# Designing a minibinder for the molybdopterin synthase catalytic subunit

The target is the molybdopterin synthase catalytic subunit.

Target sequence: MALEDVIKKIKSNPEYTKCGMVLYHNGIVRETSRAGDSVKSLKVHVDWPGVENLIEMQKQREGIVDIVLEIYDEKILTPGEDVMVLAVAGDIRPNVKLVLSDTLEAIKTEFTSKEEVLQD

Starting binder sequence: FGPHVLQVTLPARAADRALELMAENFGDGEVIINEPYQAIGDPDVDITMRFAQDSRRDSEDLARILLREFPPEVLNPGRIRILS

All structures and outcomes here are computed from models of the binding interface, and none is measured.

## The binder's second strand and first helix

What happens when I33K puts a lysine in the binder's second strand?

Result: The design ranks worse than the parent sequence, meaning the best design so far, which changes only when another outranks it. Lys33 keeps the backbone hydrogen bonds to target Tyr24 and Asn26 but loses isoleucine's contact with target Leu23. A flexible, charged side chain is probably a poor partner for that leucine.

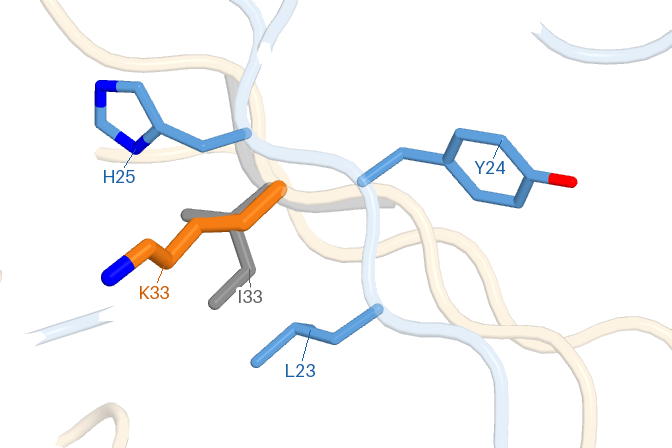
I33K beside target Leu23, Tyr24 and His25, with the old side chain gray, the new one orange and target residues blue. In every panel, a dashed line is a polar contact in that particular model; only those that persist from model to model count as bonds in the text.

How does a hydrophobic replacement at the same position, I33L, fare?

Result: It is predicted to bind worse. Leu33 retains both the contact with target Leu23 and the backbone bonds, so the contacts do not explain the drop. Isoleucine branches at its beta carbon, a shape that suits strands and that both leucine and lysine lack.

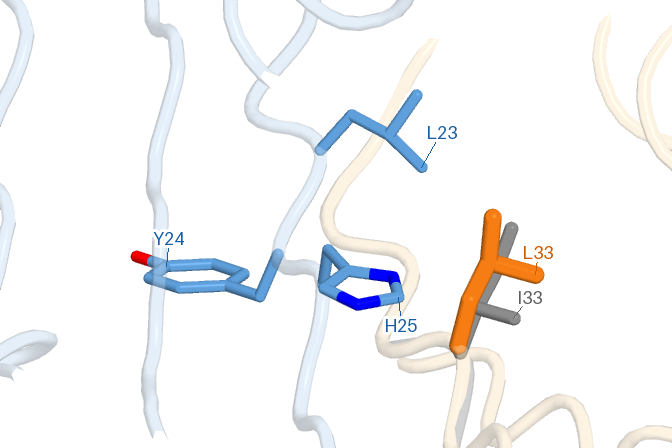
I33L with target Leu23, Tyr24 and His25.

In the binder's first helix, what does D16Y do?

Result: This replacement is expected to reduce affinity. Binder Asp16 forms a salt bridge with target Lys97, whereas tyrosine only rests against it. Binder Glu20 picks up a bridge to that lysine and binder Ala23 meets target Arg93, but these apparently do not make up for the original charge pair.

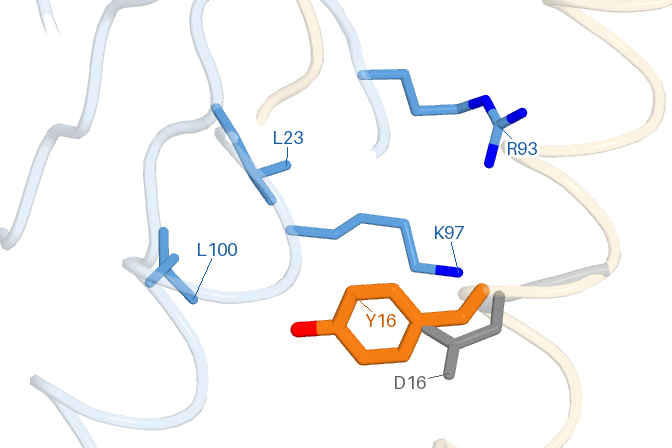
D16Y with target Leu23, Arg93, Lys97 and Leu100.

## The strand and its flanking loops

Binder Tyr37 lies in the loop just after the strand. What follows from Y37Q?

Result: The design ranks worse. Glutamine preserves the backbone bond to target Ile28 and still touches Val83 and Met84. It gives up tyrosine's packing against target Val44 and Lys108, along with hydrogen bonds to Lys108 and Thr112. The aromatic ring likely fills this partly hydrophobic site more fully.

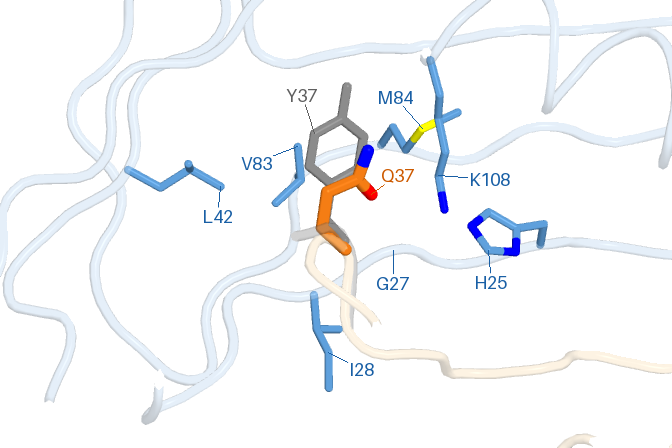
Y37Q among target Ile28, Val83, Met84 and Lys108.

Within the strand, does I32M help or hurt?

Result: It is expected to hurt. Methionine lies against target Leu3 and Tyr24 just as isoleucine does, so no lost contact accounts for the difference. Its greater flexibility and weaker preference for strands are possible reasons.

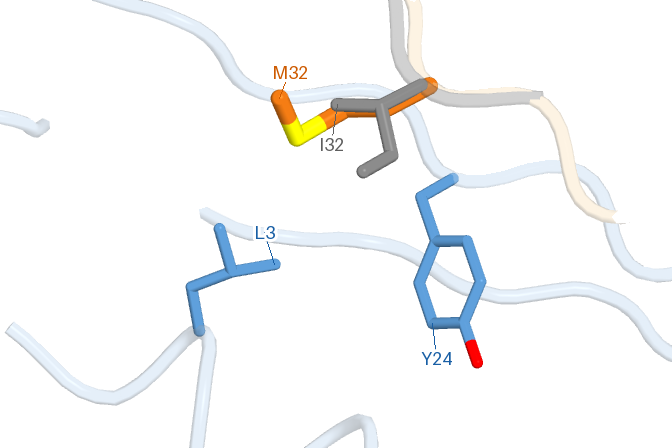
I32M next to target Leu3 and Tyr24.

What about G29P, in the binder loop that leads into the strand?

Result: Predicted binding is worse. The backbone of Gly29 hydrogen-bonds to those of target Gly20 and Val22, while proline merely grazes target Met21 and Val22. Binder Glu30 also loses its hydrogen bond to target Tyr16. Proline has no amide hydrogen and restricts backbone angles, which probably prevents the pairing.

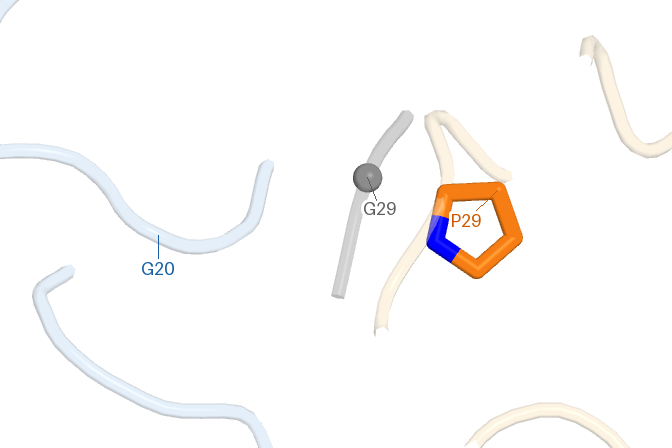
G29P near target Gly20.

## Side chains along the helix and strand

Back in the helix, how does D16F compare with the parent sequence?

Result: It is predicted to bind worse. Phenylalanine leans on target Lys97 in place of the salt bridge, and binder Glu20 again pairs with that lysine. Elsewhere, binder Gln38 gains contact with target Leu42, and binder Val31 loses target Met21. Both aromatic replacements suggest that negative charge is worth more than bulk here.

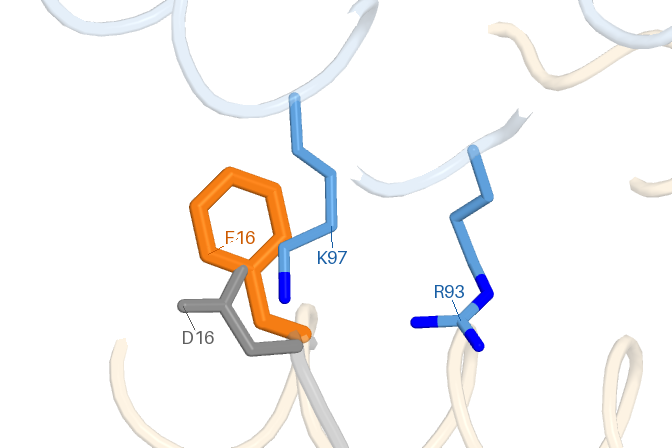
D16F with target Arg93 and Lys97.

Binder Pro36 ends the strand. What is the effect of P36V?

Result: The design ranks far worse. Proline sits against target Arg30, but the valine variant cannot be placed reliably on the target, leaving no new contacts to compare. Proline's ring may help set the backbone's path into the following loop.

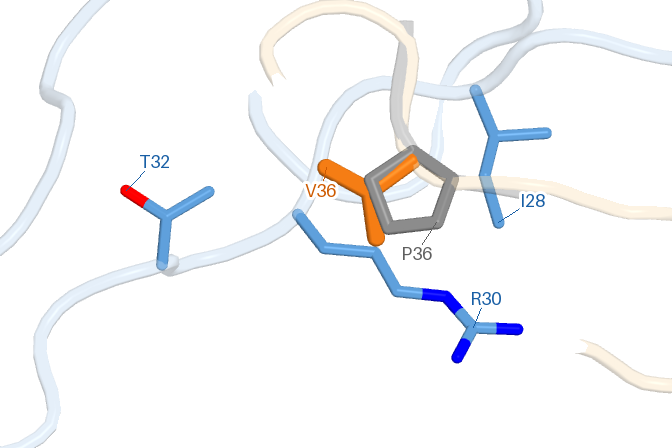
P36V with target Ile28, Arg30 and Thr32.

One residue earlier, what does E35P bring?

Result: It is expected to reduce affinity sharply. Binder Glu35 touches target His25 and makes backbone hydrogen bonds with target Asn26 and Ile28. With proline, the binding arrangement becomes uncertain. A plausible cause is the loss of the amide hydrogen used in strand pairing.

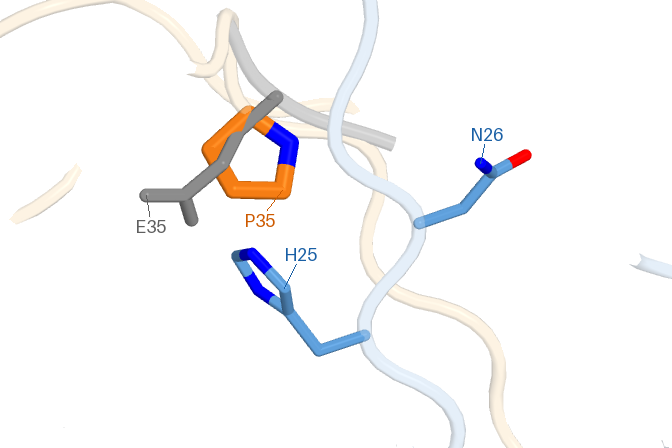
E35P with target His25 and Asn26.

Does it matter if E20D shortens an acidic side chain in the helix?

Result: The design ranks about the same, and the parent sequence stays. Binder Glu20 only brushes target Arg93, whereas Asp20 forms salt bridges with target Arg93 and Lys97. The contacts do not show why this brings no gain, though surface charge pairs often repay little more than the cost of shedding water.

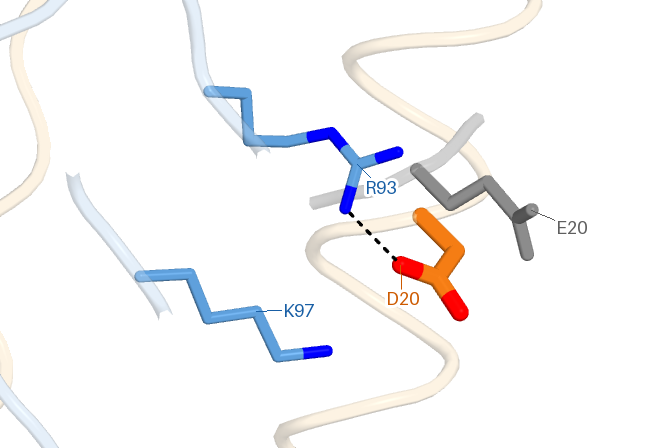
E20D beside target Arg93 and Lys97.

How does the strand respond to V31N?

Result: Binding is predicted to be far worse. Binder Val31 nestles against target Met21 and Leu23 while its backbone pairs with target Val22 and Tyr24. The asparagine variant yields no trustworthy model of the complex. Its polar amide presumably suits neither those hydrophobic neighbors nor the strand conformation.

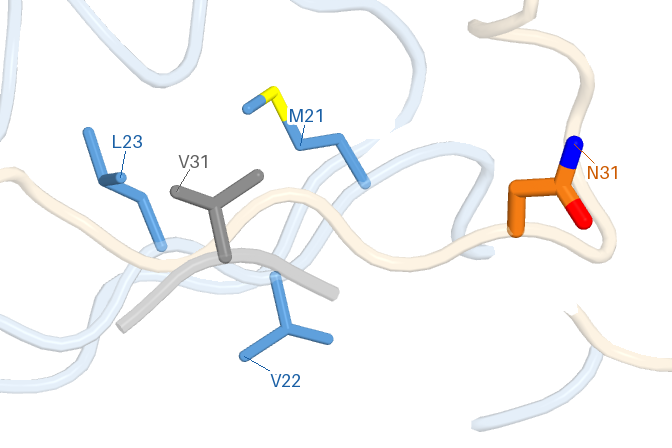
V31N, laid onto the earlier design's pose, with target Met21, Val22 and Leu23.

Next door in the strand, what comes of E30N?

Result: This replacement is expected to hurt. Binder Glu30 has a salt bridge to target Lys11 and a hydrogen bond to target Tyr16. Asparagine keeps the latter, adds one to target Tyr24 and touches both that residue and Val22, but it cannot form the salt bridge. The charge seems to outweigh the added contacts.

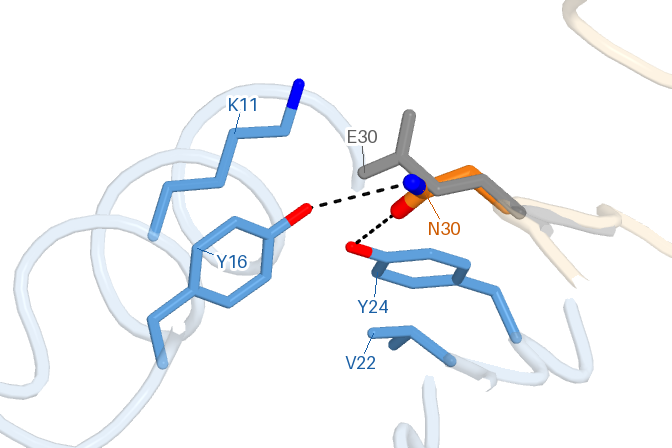
E30N among target Lys11, Tyr16, Val22 and Tyr24.

## Across the loops, helix and strand

In the loop after the strand, what does Q38W change?

Result: The design ranks far worse. Binder Gln38 contacts target Val29, Arg30 and Lys114, and hydrogen-bonds to the Arg30 backbone and to Glu116. Tryptophan loses those bonds and settles against target Leu42, Thr112, Ser113 and Lys114. Binder Tyr37 also loses its contact with target Val44 and its bond to Lys108, suggesting that the large ring disturbs its neighbor.

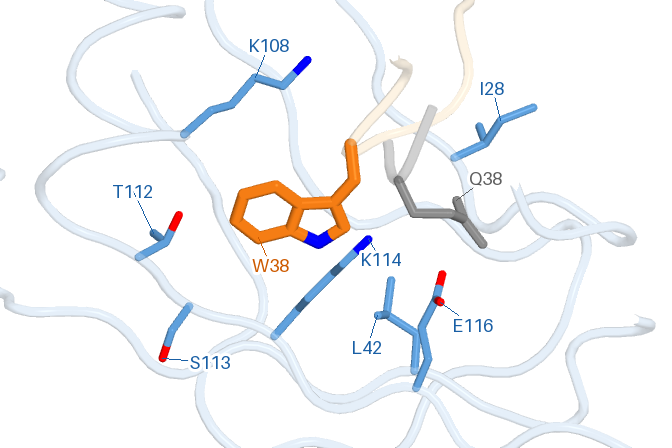
Q38W with target Leu42, Thr112, Ser113, Lys114 and Glu116.

What if L19D adds an acid to the helix?

Result: Affinity is expected to fall. Binder Leu19 makes only faint contact with target Met21, Leu23 and Arg93, while aspartate forms salt bridges with target Arg93 and Lys97. Binder Glu30 meanwhile trades its bond to target Tyr16 for contact with Tyr24. The new bridges may not offset placing a charge, and a poor helix former, beside a hydrophobic patch.

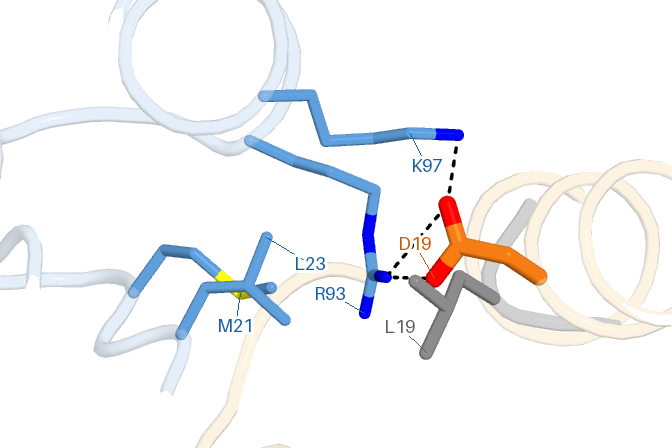
L19D with target Met21, Leu23, Arg93 and Lys97.

Where does N34T, in the strand, leave the design?

Result: It ranks better and becomes the parent sequence. Binder Asn34 hydrogen-bonds to target Asn26, whereas threonine fits against both Asn26 and Ile28 of the target. Binder Glu35 also gains a hydrogen bond to target His25. Threonine's beta branch probably steadies the strand while its methyl group supplies some packing.

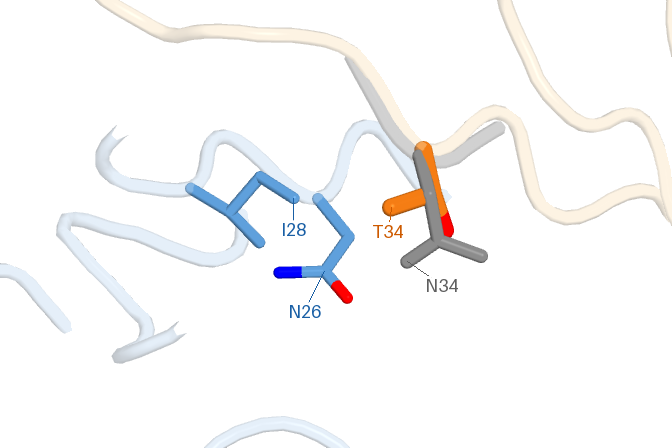
N34T beside target Asn26 and Ile28.

With Thr34 in place, how does D16R in the helix perform?

Result: It is predicted to bind far worse and is not kept. In the parent sequence, Asp16 touches target Lys97 and forms a salt bridge with it. Arginine finds no stable contact with the target, and a new bridge from binder Asp28 to target Arg93 does not compensate. Repulsion from the lysine would fit the apparent preference for an acid here.

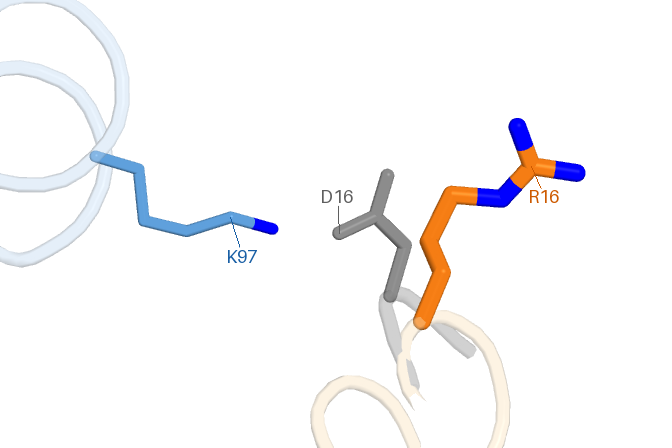
D16R near target Lys97.

What does P3R do in the binder's N-terminal loop?

Result: The design ranks far better and becomes the parent sequence. Neither proline nor arginine holds a lasting contact with the target, so the effect appears indirect. Binder Phe1 now lies against target Ile7 and Tyr24, with a backbone hydrogen bond to target Lys11, and binder Arg50 no longer sits close to that like-charged lysine. Binder Gln38 and Ile40 lose packing against target Lys114 and Arg34, respectively. Removing proline may free the terminus to reach the target, although a role for arginine itself cannot be excluded.

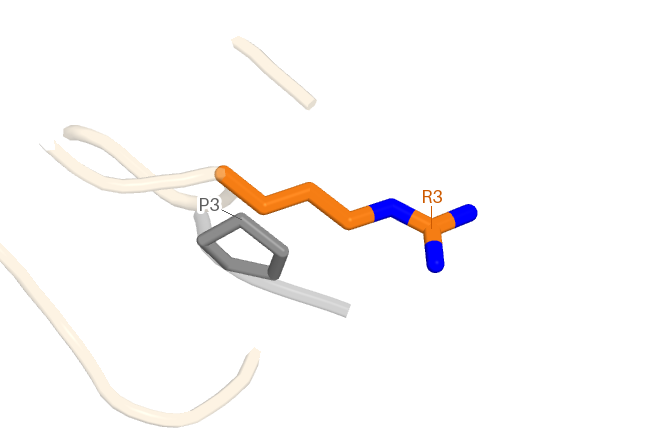
P3R, with the old binder laid onto the new pose and no target residue near enough to draw.

## The interface as a whole

The best design carries N34T and P3R and ranks far better than the starting binder.

Final binder sequence: FGRHVLQVTLPARAADRALELMAENFGDGEVIITEPYQAIGDPDVDITMRFAQDSRRDSEDLARILLREFPPEVLNPGRIRILS

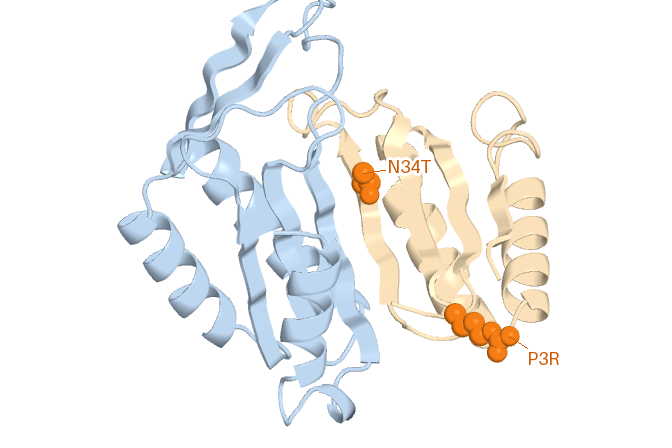
The final complex, with the target pale blue, the binder pale orange and the side chains changed by P3R and N34T as orange spheres.

The predictions favor a binder whose residues 29 to 37 pair, backbone to backbone, with the target from Gly20 to Ile28. Beta-branched side chains suit the middle of this stretch: binder Val31 and Ile33 over target Leu23, binder Ile32 against target Leu3 and Tyr24, and binder Thr34 against target Asn26 and Ile28. On either side, the models prefer glycine at 29 and proline at 36, followed by an aromatic tyrosine at 37 and a hydrogen-bonding glutamine at 38.

Around that core, they favor acids at binder positions 16 and 30, facing target Lys97 and Lys11, and an N-terminus that lets binder Phe1 reach target Ile7 and Tyr24. They disfavor proline at binder position 29 or 35, asparagine at 31, lysine at 33, tryptophan at 38, and an aromatic or positive residue at 16. New salt bridges from binder position 19 or 20 bring no predicted gain, so an added contact is best weighed against what the original residue already provides.